# Reshaping a nanobody against a DUF3870 protein

The starting design was a nanobody that set its three binding loops, CDR1 to CDR3, against helices and loops of a DUF3870 domain-containing protein from Eubacteriales. All structures and binding effects described here were computed, not measured.

Target: MDYSPDTVFITGQARPAKEDAISLVHGVFYLGLIVDRKTGRIEDAQCNTILPMTDRFVHSLIVGKRLVEDMEELEKIIRSRYFALTQRALLASLKDARNQYLNLCRREEKI

Starting nanobody: QVQLVESGGGLVQPGRSLRLSCAASGYTVRTDFNAWYRQAPGKQRELVASIRPGGYTYYADSVKGRFTISRDNGKNTVYLQMNSLKPEDTAVYYCNVNDKGYWGQGTQVTVSS

Folding the sequences together gives this model.
Amino acid sequence: MDYSPDTVFITGQARPAKEDAISLVHGVFYLGLIVDRKTGRIEDAQCNTILPMTDRFVHSLIVGKRLVEDMEELEKIIRSRYFALTQRALLASLKDARNQYLNLCRREEKI
Amino acid sequence: QVQLVESGGGLVQPGRSLRLSCAASGYTVRTDFNAWYRQAPGKQRELVASIRPGGYTYYADSVKGRFTISRDNGKNTVYLQMNSLKPEDTAVYYCNVNDKGYWGQGTQVTVSS
Repeated sequence: MDYSPDTVFITGQARPAKEDAISLVHGVFYLGLIVDRKTGRIEDAQCNTILPMTDRFVHSLIVGKRLVEDMEELEKIIRSRYFALTQRALLASLKDARNQYLNLCRREEKI
Repeated sequence: QVQLVESGGGLVQPGRSLRLSCAASGYTVRTDFNAWYRQAPGKQRELVASIRPGGYTYYADSVKGRFTISRDNGKNTVYLQMNSLKPEDTAVYYCNVNDKGYWGQGTQVTVSS
């Protein structure tokens, strides 16, 4: 299924702790989002985790939420349901993605 | 130093209107996410409305069609026009720059007979 023309691809990144073995194997936690340009609603999501189950679970937690207005809710959901070494990285990558989305909005405002 | 000053609250009868203002200094409203929140006694603070760069807006279901958020970039001010006020709208209203974590001190809105 093709994404609506109103959507954009946004990424968020975070670096896990240097001493973490997962950090040495993966390097950077990478989150890809498809976001409705006008509303900031997350339409699709994928992380660079090893297990497809992890990607599906993260997808189920965050798709449908608004990247800006729902950030506090996203934090609560992730802290309560995503018990993985990458929890902090996922949260940081969402906030990074929010910043990238706001920068896109600023470009549309010609600033 | 960022400062946000809310004004325009008051005591009004149901069905009346109020316009809240959030005068900003230390940042530019045009370039930021600006929001109005409210907190009724004994309840958690809730998002009421927001406006983003590019002019996109959001409204909570409880206020859609009655409230309008806007901004005047020349005055560096964000507004909340509140029409058809109900007793359930009674709360302290706060403006916020969510991207920056800055909050005003709040303005009381009381809707009662």

Numbering runs sequentially along each chain, without an antibody scheme. The binder's CDR2 lay across target Lys38, Arg66 and Glu69 and reached the helix bearing Cys105, Arg106 and Glu109. Binder Asp32 in CDR1 and Asp99 in CDR3 formed salt bridges with target Arg106. Each step below changed the incumbent, the best design up to that point.

## The loops around target Glu69 and Arg98

Swapping in Asp32 to Asn, Tyr58 to Val and Asp99 to Gly gave a stronger predicted binder, which became the incumbent. Asn32 held target Arg106 by a neutral hydrogen bond, and Val58 touched target Arg66 but not Glu69. Gly99 traded its salt bridge for a backbone hydrogen bond to target Arg98, while framework Tyr37 gained one to target Glu69. Smaller side chains may have allowed closer seating.

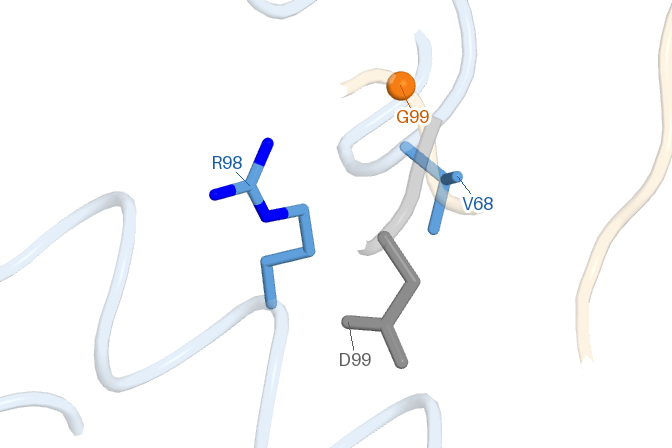
Asp99 to Gly near target Val68 and Arg98, with the old binder laid onto the new pose (old side chain gray, new orange, target blue). In every panel, a dashed line is a polar contact in that particular model; the text counts only contacts that most of the models share.

With Ser50 to Asp and Pro53 to Leu, both in CDR2, the binder likely ranked far below the incumbent. No reliable pose emerged. Ser50 had hydrogen-bonded to target Glu69, which could repel an aspartate, and Pro53 had rested on target Cys105 and Arg106.

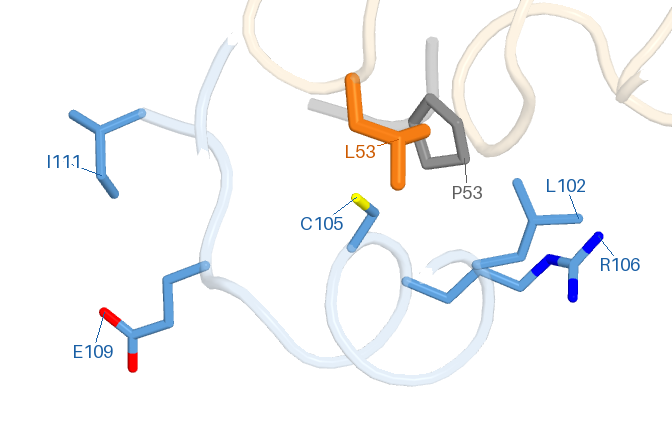
Pro53 to Leu near target Cys105 and Arg106.

Predicted affinity after Arg52 to Glu and Tyr56 to Trp stood far below the incumbent's, and the placement was uncertain. Arg52 had paired with target Glu69 and hydrogen-bonded to the backbone of target Lys38 and Thr39, where Tyr56 also packed. Reversing its charge plausibly turned attraction into repulsion.

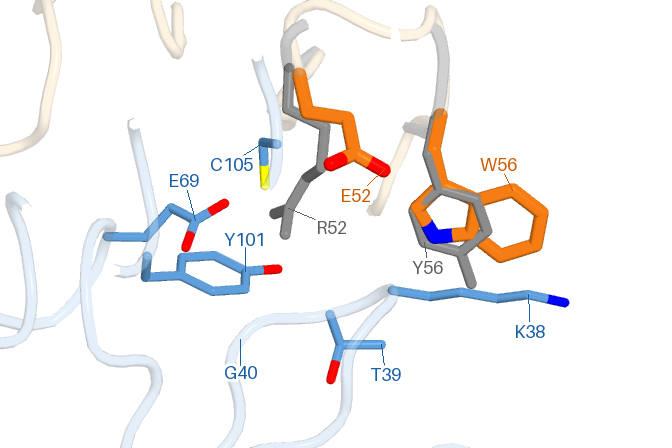
Arg52 to Glu and Tyr56 to Trp, laid onto the earlier pose, near target Lys38, Thr39 and Glu69.

As for Ser50 to Thr and Asn98 to Phe, the binder was predicted to bind much worse. Thr50 kept serine's contacts. Phe98 lay against target Val68 and Glu69, but CDR3's backbone bonds to target Arg98 vanished, as did framework links from Tyr37 to target Glu69 and Arg45 to target Glu72. The ring may have wedged the surfaces apart.

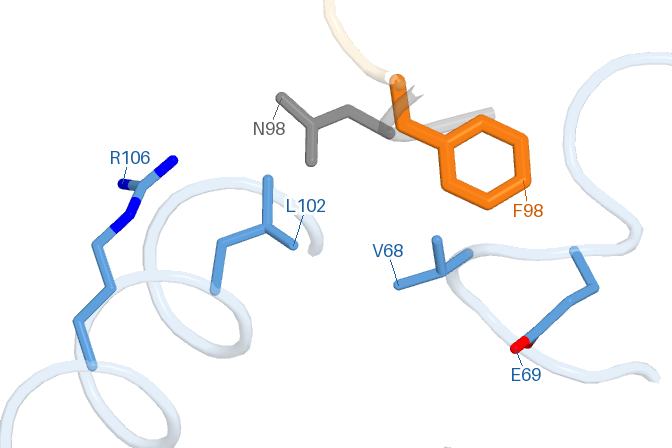
Asn98 to Phe near target Val68, Glu69 and Leu102.

When Val58 to Leu and Lys100 to Asp were applied, predicted binding went up, and both swaps were kept. Position 58 moved its contact from target Arg66 to Thr39. Lys100 had only grazed the like-charged target Arg98, whereas Asp100 formed a salt bridge with it, a plausible source of the gain.

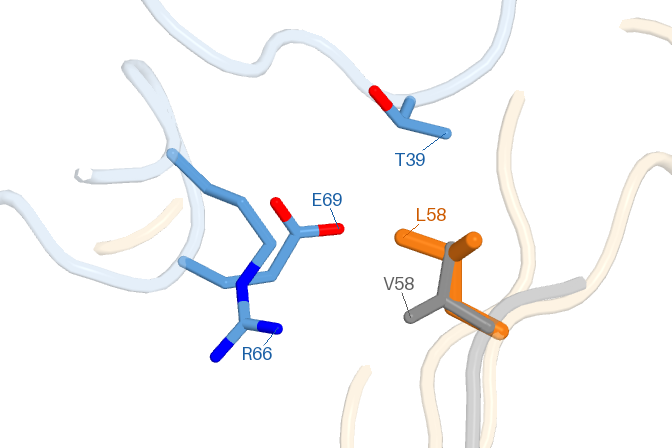
Val58 to Leu near target Thr39, Arg66 and Glu69.

## Between the target's Lys38 loop and Tyr101 helix

Predicted affinity after Phe33 to Tyr, Pro53 to Gly and Gly99 to Arg was sharply reduced, with no dependable pose. Phe33 had nestled among target Val68, Tyr101, Leu102 and Cys105, a largely nonpolar patch that might resist a hydroxyl. Gly53 removed the proline's packing ring, and Arg99 put positive bulk near target Arg98.

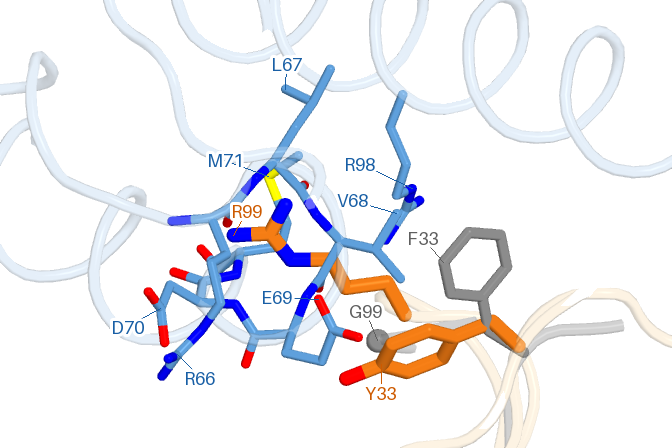
Phe33 to Tyr and Gly99 to Arg, laid onto the earlier pose, near target Val68, Glu69 and Arg98.

Swapping in Arg52 to Val and Leu58 to Ile produced a far weaker predicted binder. Ile58 still met target Thr39. Val52 touched only target Cys105, unable to reproduce arginine's hydrogen bonds to Tyr101 and the Lys38 loop, and binder Phe33 slipped off the Tyr101 helix. Position 52 seemed to need polar reach.

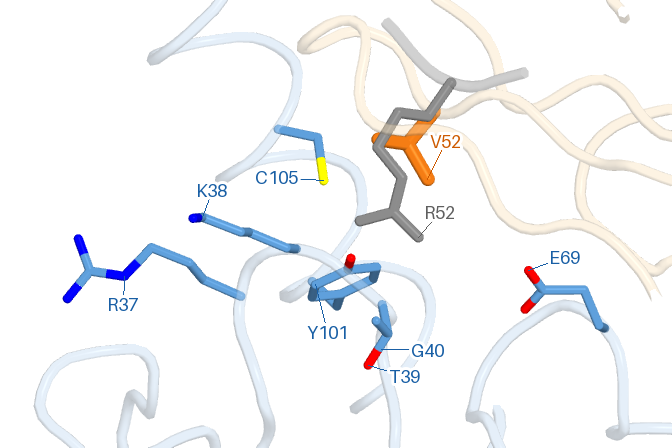
Arg52 to Val near target Lys38, Thr39, Tyr101 and Cys105.

With Phe33 to Leu and Arg52 to His, the binder likely ranked above the incumbent, and replaced it. Leu33 packed against target Val68, Glu69 and Leu102. His52 preserved hydrogen bonds to target Tyr101 and the Lys38 backbone and added one to Glu69, so histidine apparently could do much of arginine's job. Binder Arg30 and Gly54 lost contacts with target Glu109, leaving the net gain only partly explained.

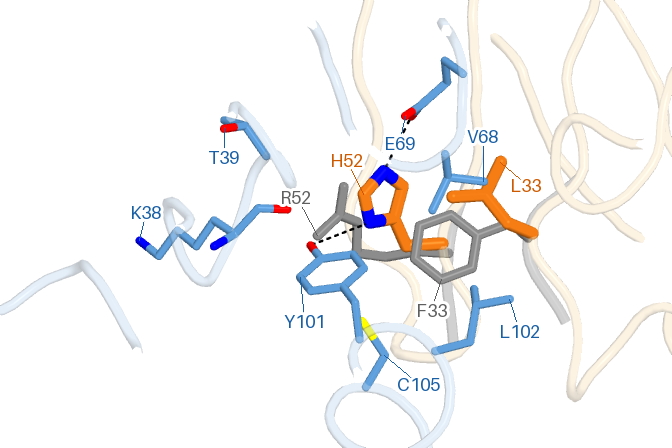
Arg52 to His and Phe33 to Leu near target Lys38, Val68, Glu69 and Tyr101.

## CDR1 and the rim of the site

Computed affinity after Thr31 to Arg, Asn32 to Thr and Leu33 to Met fell far below the incumbent's. Arg31 kept the backbone bond to target Arg106 but brought a like charge close to it. Thr32 lost asparagine's hydrogen bond to that arginine, and Met33 missed target Leu102. Any of these could have contributed.

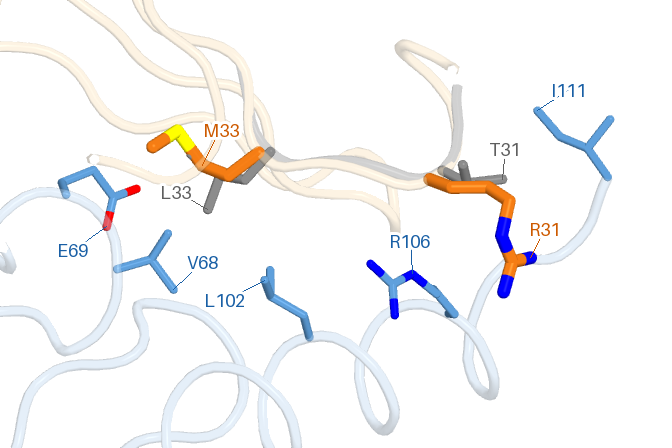
Leu33 to Met and Thr31 to Arg near target Val68, Leu102 and Arg106.

As for Arg30 to Lys and Asp100 to Tyr, modelled binding ended up much worse. Either residue at position 30 only brushed the target. Tyr100 replaced the salt bridge with packing against target Lys95 and Arg98, and binder Tyr56 left target Thr39. The ring may have suited this charged edge poorly.

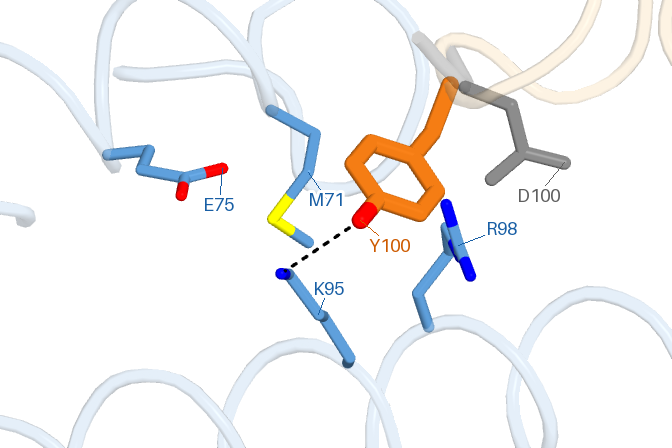
Asp100 to Tyr near target Lys95 and Arg98.

When Gly54 to Glu, Tyr56 to Asp and Gly99 to Ser were applied, predicted binding dropped steeply. Glu54 met target Cys105, and Ser99 bonded to the backbones of target Val68 or its neighbourhood. However, Asp56 surrendered tyrosine's packing on target Lys38 and Thr39, and binder Asp100 lost its salt bridge. These losses apparently outweighed the new contacts.

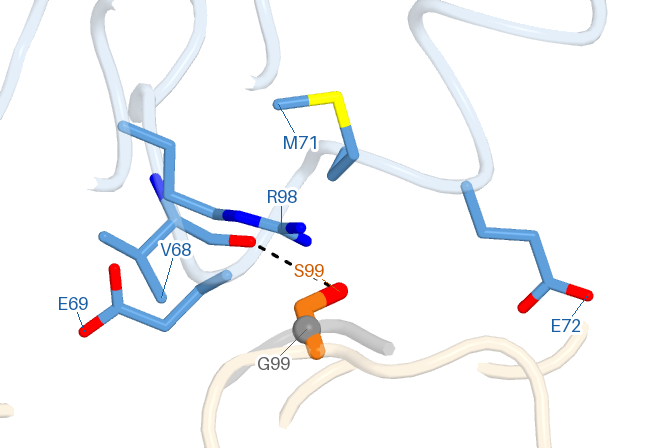
Gly99 to Ser near target Val68, Met71 and Arg98.

Predicted affinity after Ser50 to Arg, Gly54 to Asn and Leu58 to Lys was greatly reduced, and no convincing complex formed. Arginine might seem a natural partner for target Glu69, but little Ser50 already lay against it, suggesting limited room. Lys58 put a charge where leucine had covered target Thr39, and Asn54 added bulk near target Glu109.

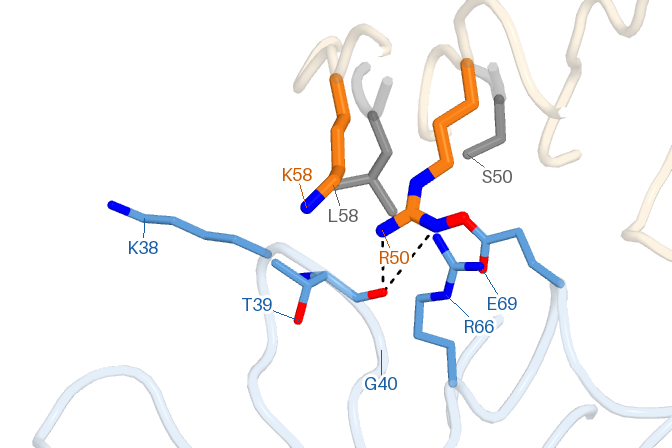
Ser50 to Arg and Leu58 to Lys near target Thr39, Arg66 and Glu69.

Swapping in Leu33 to Pro and Asp100 to Ser left a weaker predicted binder. Pro33 kept target Val68 and Leu102 but not Glu69, and Ser100 found no lasting partner. Contacts with target Glu109 returned, while binder Asn32, Tyr37 and Arg45 lost their polar links, suggesting the nanobody had tilted.

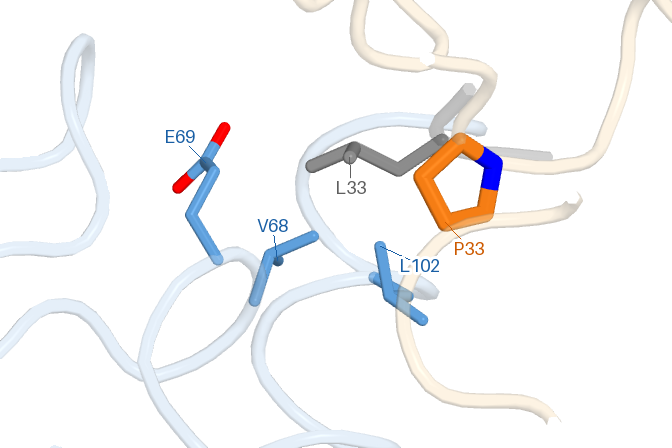
Leu33 to Pro near target Val68, Glu69 and Leu102.

## CDR3 beside target Val68 and Met71

With Asn32 to Gln, Pro53 to Glu and Gly99 to Leu, the binder likely ranked far beneath the incumbent, and its pose was unresolved. Gln32 lengthened the side chain that had bonded to target Arg106, and Glu53 put a charge where proline had met target Cys105. Gly99 had skimmed target Val68, Met71 and Arg98, perhaps leaving no space for leucine.

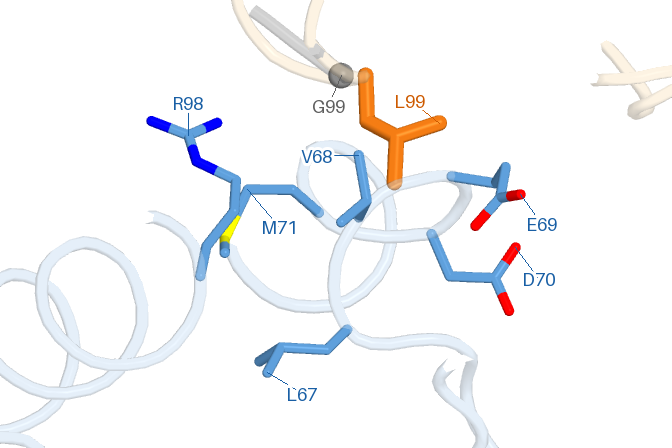
Gly99 to Leu, laid onto the earlier pose, near target Val68, Met71 and Arg98.

Expected affinity after Leu58 to Gln, Asn98 to Gln and Gly99 to Tyr stood far below the incumbent's, again without a trustworthy pose. Leu58 had packed against target Thr39, while Asn98 had touched target Leu102 and bonded through its backbone to target Arg98. Enlarging adjacent CDR3 residues probably crowded this close approach.

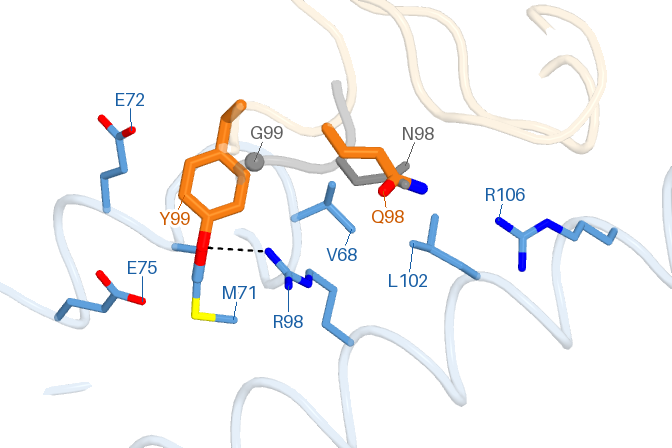
Asn98 to Gln and Gly99 to Tyr near target Val68, Met71, Arg98 and Leu102.

## CDR1 and CDR2 along target Cys105 to Lys110

As for Thr31 to Trp, His52 to Arg and Asp100 to Gln, the binder was predicted to bind better and became the incumbent. Trp31 kept the backbone bond to target Arg106 and spread over Arg106, Glu109 and Lys110, whose long side chains offer carbon surface for a ring. Arg52 formed a salt bridge with target Glu69, and binder Gly54 regained its bond to target Glu109. Gln100 merely grazed target Arg98, so that salt bridge was dispensable here.

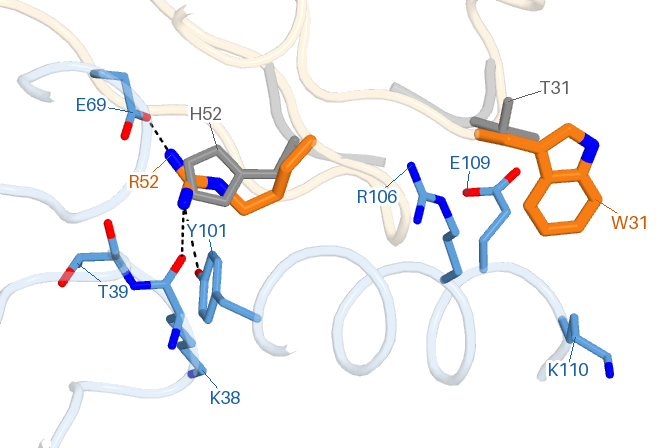
His52 to Arg and Thr31 to Trp near target Glu69, Tyr101, Arg106, Glu109 and Lys110.

When Arg52 to Thr and Leu58 to Asp were applied, computed binding went far down. Asp58 exchanged packing on target Thr39 for a salt bridge with target Arg66. Short Thr52 hardly reached target Lys38, forfeiting arginine's polar network, and binder Trp31, Gly54 and Arg71 all lost contacts with target Glu109. The new ion pair seemed poor compensation.

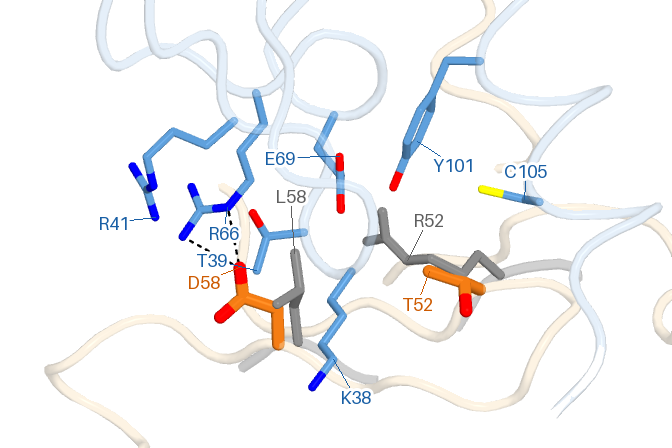
Arg52 to Thr and Leu58 to Asp near target Lys38, Thr39, Arg66 and Glu69.

Predicted affinity after Pro53 to Tyr and Tyr56 to Asn was much reduced. Tyr53 covered more helix than proline had, from target Leu102 to Glu109. Yet Asn56 let go of target Lys38 and Thr39, and binder Arg71 and Asn98 lost polar links. The extra bulk may have displaced its neighbours.

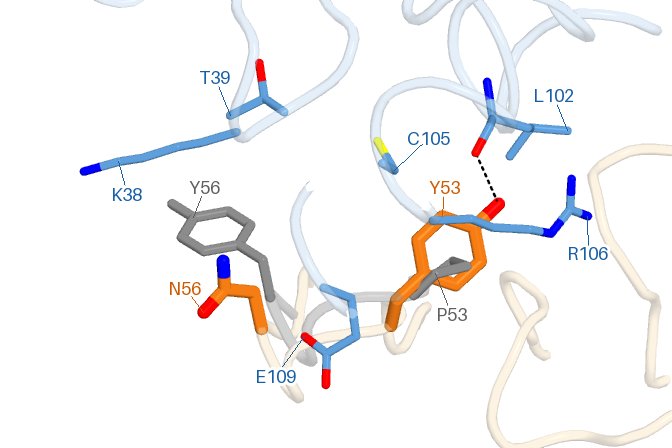
Pro53 to Tyr and Tyr56 to Asn near target Lys38, Thr39, Leu102 and Glu109.

Swapping in Leu33 to Arg and Gly54 to Lys made a far weaker predicted binder. Arg33 stayed on target Val68 and paired with Glu69, while Lys54 replaced glycine's backbone bond to target Glu109 with packing. Binder Arg52 picked up Glu109, Arg30 lost it, and Trp31 stopped packing on target Arg106. The added positive charges may have disrupted existing pairings.

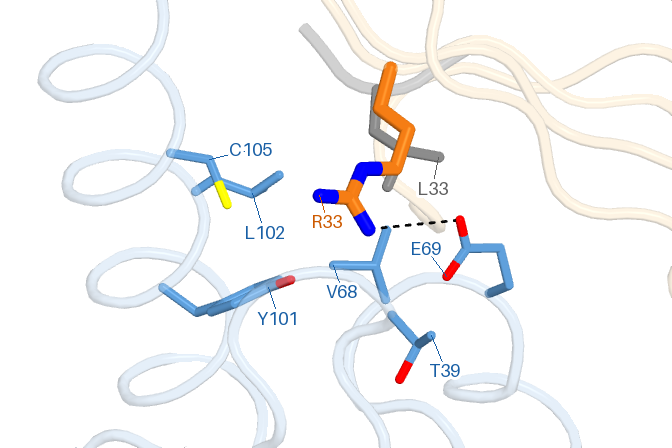
Leu33 to Arg near target Val68, Glu69 and Leu102.

## What this target wants from a binder

The best design overall carried Trp31, Asn32, Leu33, Leu58, Gly99 and Gln100, with the original Arg52 restored. It was predicted to bind far better than the start, through a confidently modelled interface.

Its sequence: QVQLVESGGGLVQPGRSLRLSCAASGYTVRWNLNAWYRQAPGKQRELVASIRPGGYTLYADSVKGRFTISRDNGKNTVYLQMNSLKPEDTAVYYCNVNGQGYWGQGTQVTVSS

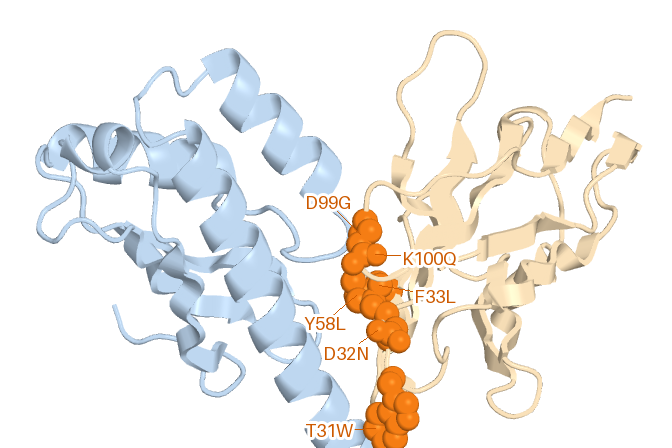
The final complex, with the target pale blue, the binder pale orange and side chains differing from the start as orange spheres.

Because swaps came in groups, individual roles remained inferences. The predictions favored arginine or histidine at binder position 52, linking target Glu69, Tyr101 and the Lys38 backbone. Around it they favored small Ser50 against target Glu69, compact Pro53 and Gly54 against the helix, and Tyr56 and Leu58 over target Thr39.

In CDR1, they favored a broad ring at 31, asparagine at 32 for target Arg106, and leucine at 33 against target Val68. In CDR3, Asn98 and Gly99 let the backbone reach target Arg98, while position 100 accepted aspartate or glutamine. Salt bridges from binder Arg30 and Arg71 to target Glu109, and from Arg45 to target Glu72, completed the interface.

The predictions disfavored designs with bulk at 50, 53, 54, 98 or 99, short or acidic residues at 52, or no tyrosine at 56. A new salt bridge did not rescue designs that gave up established packing and backbone hydrogen bonds.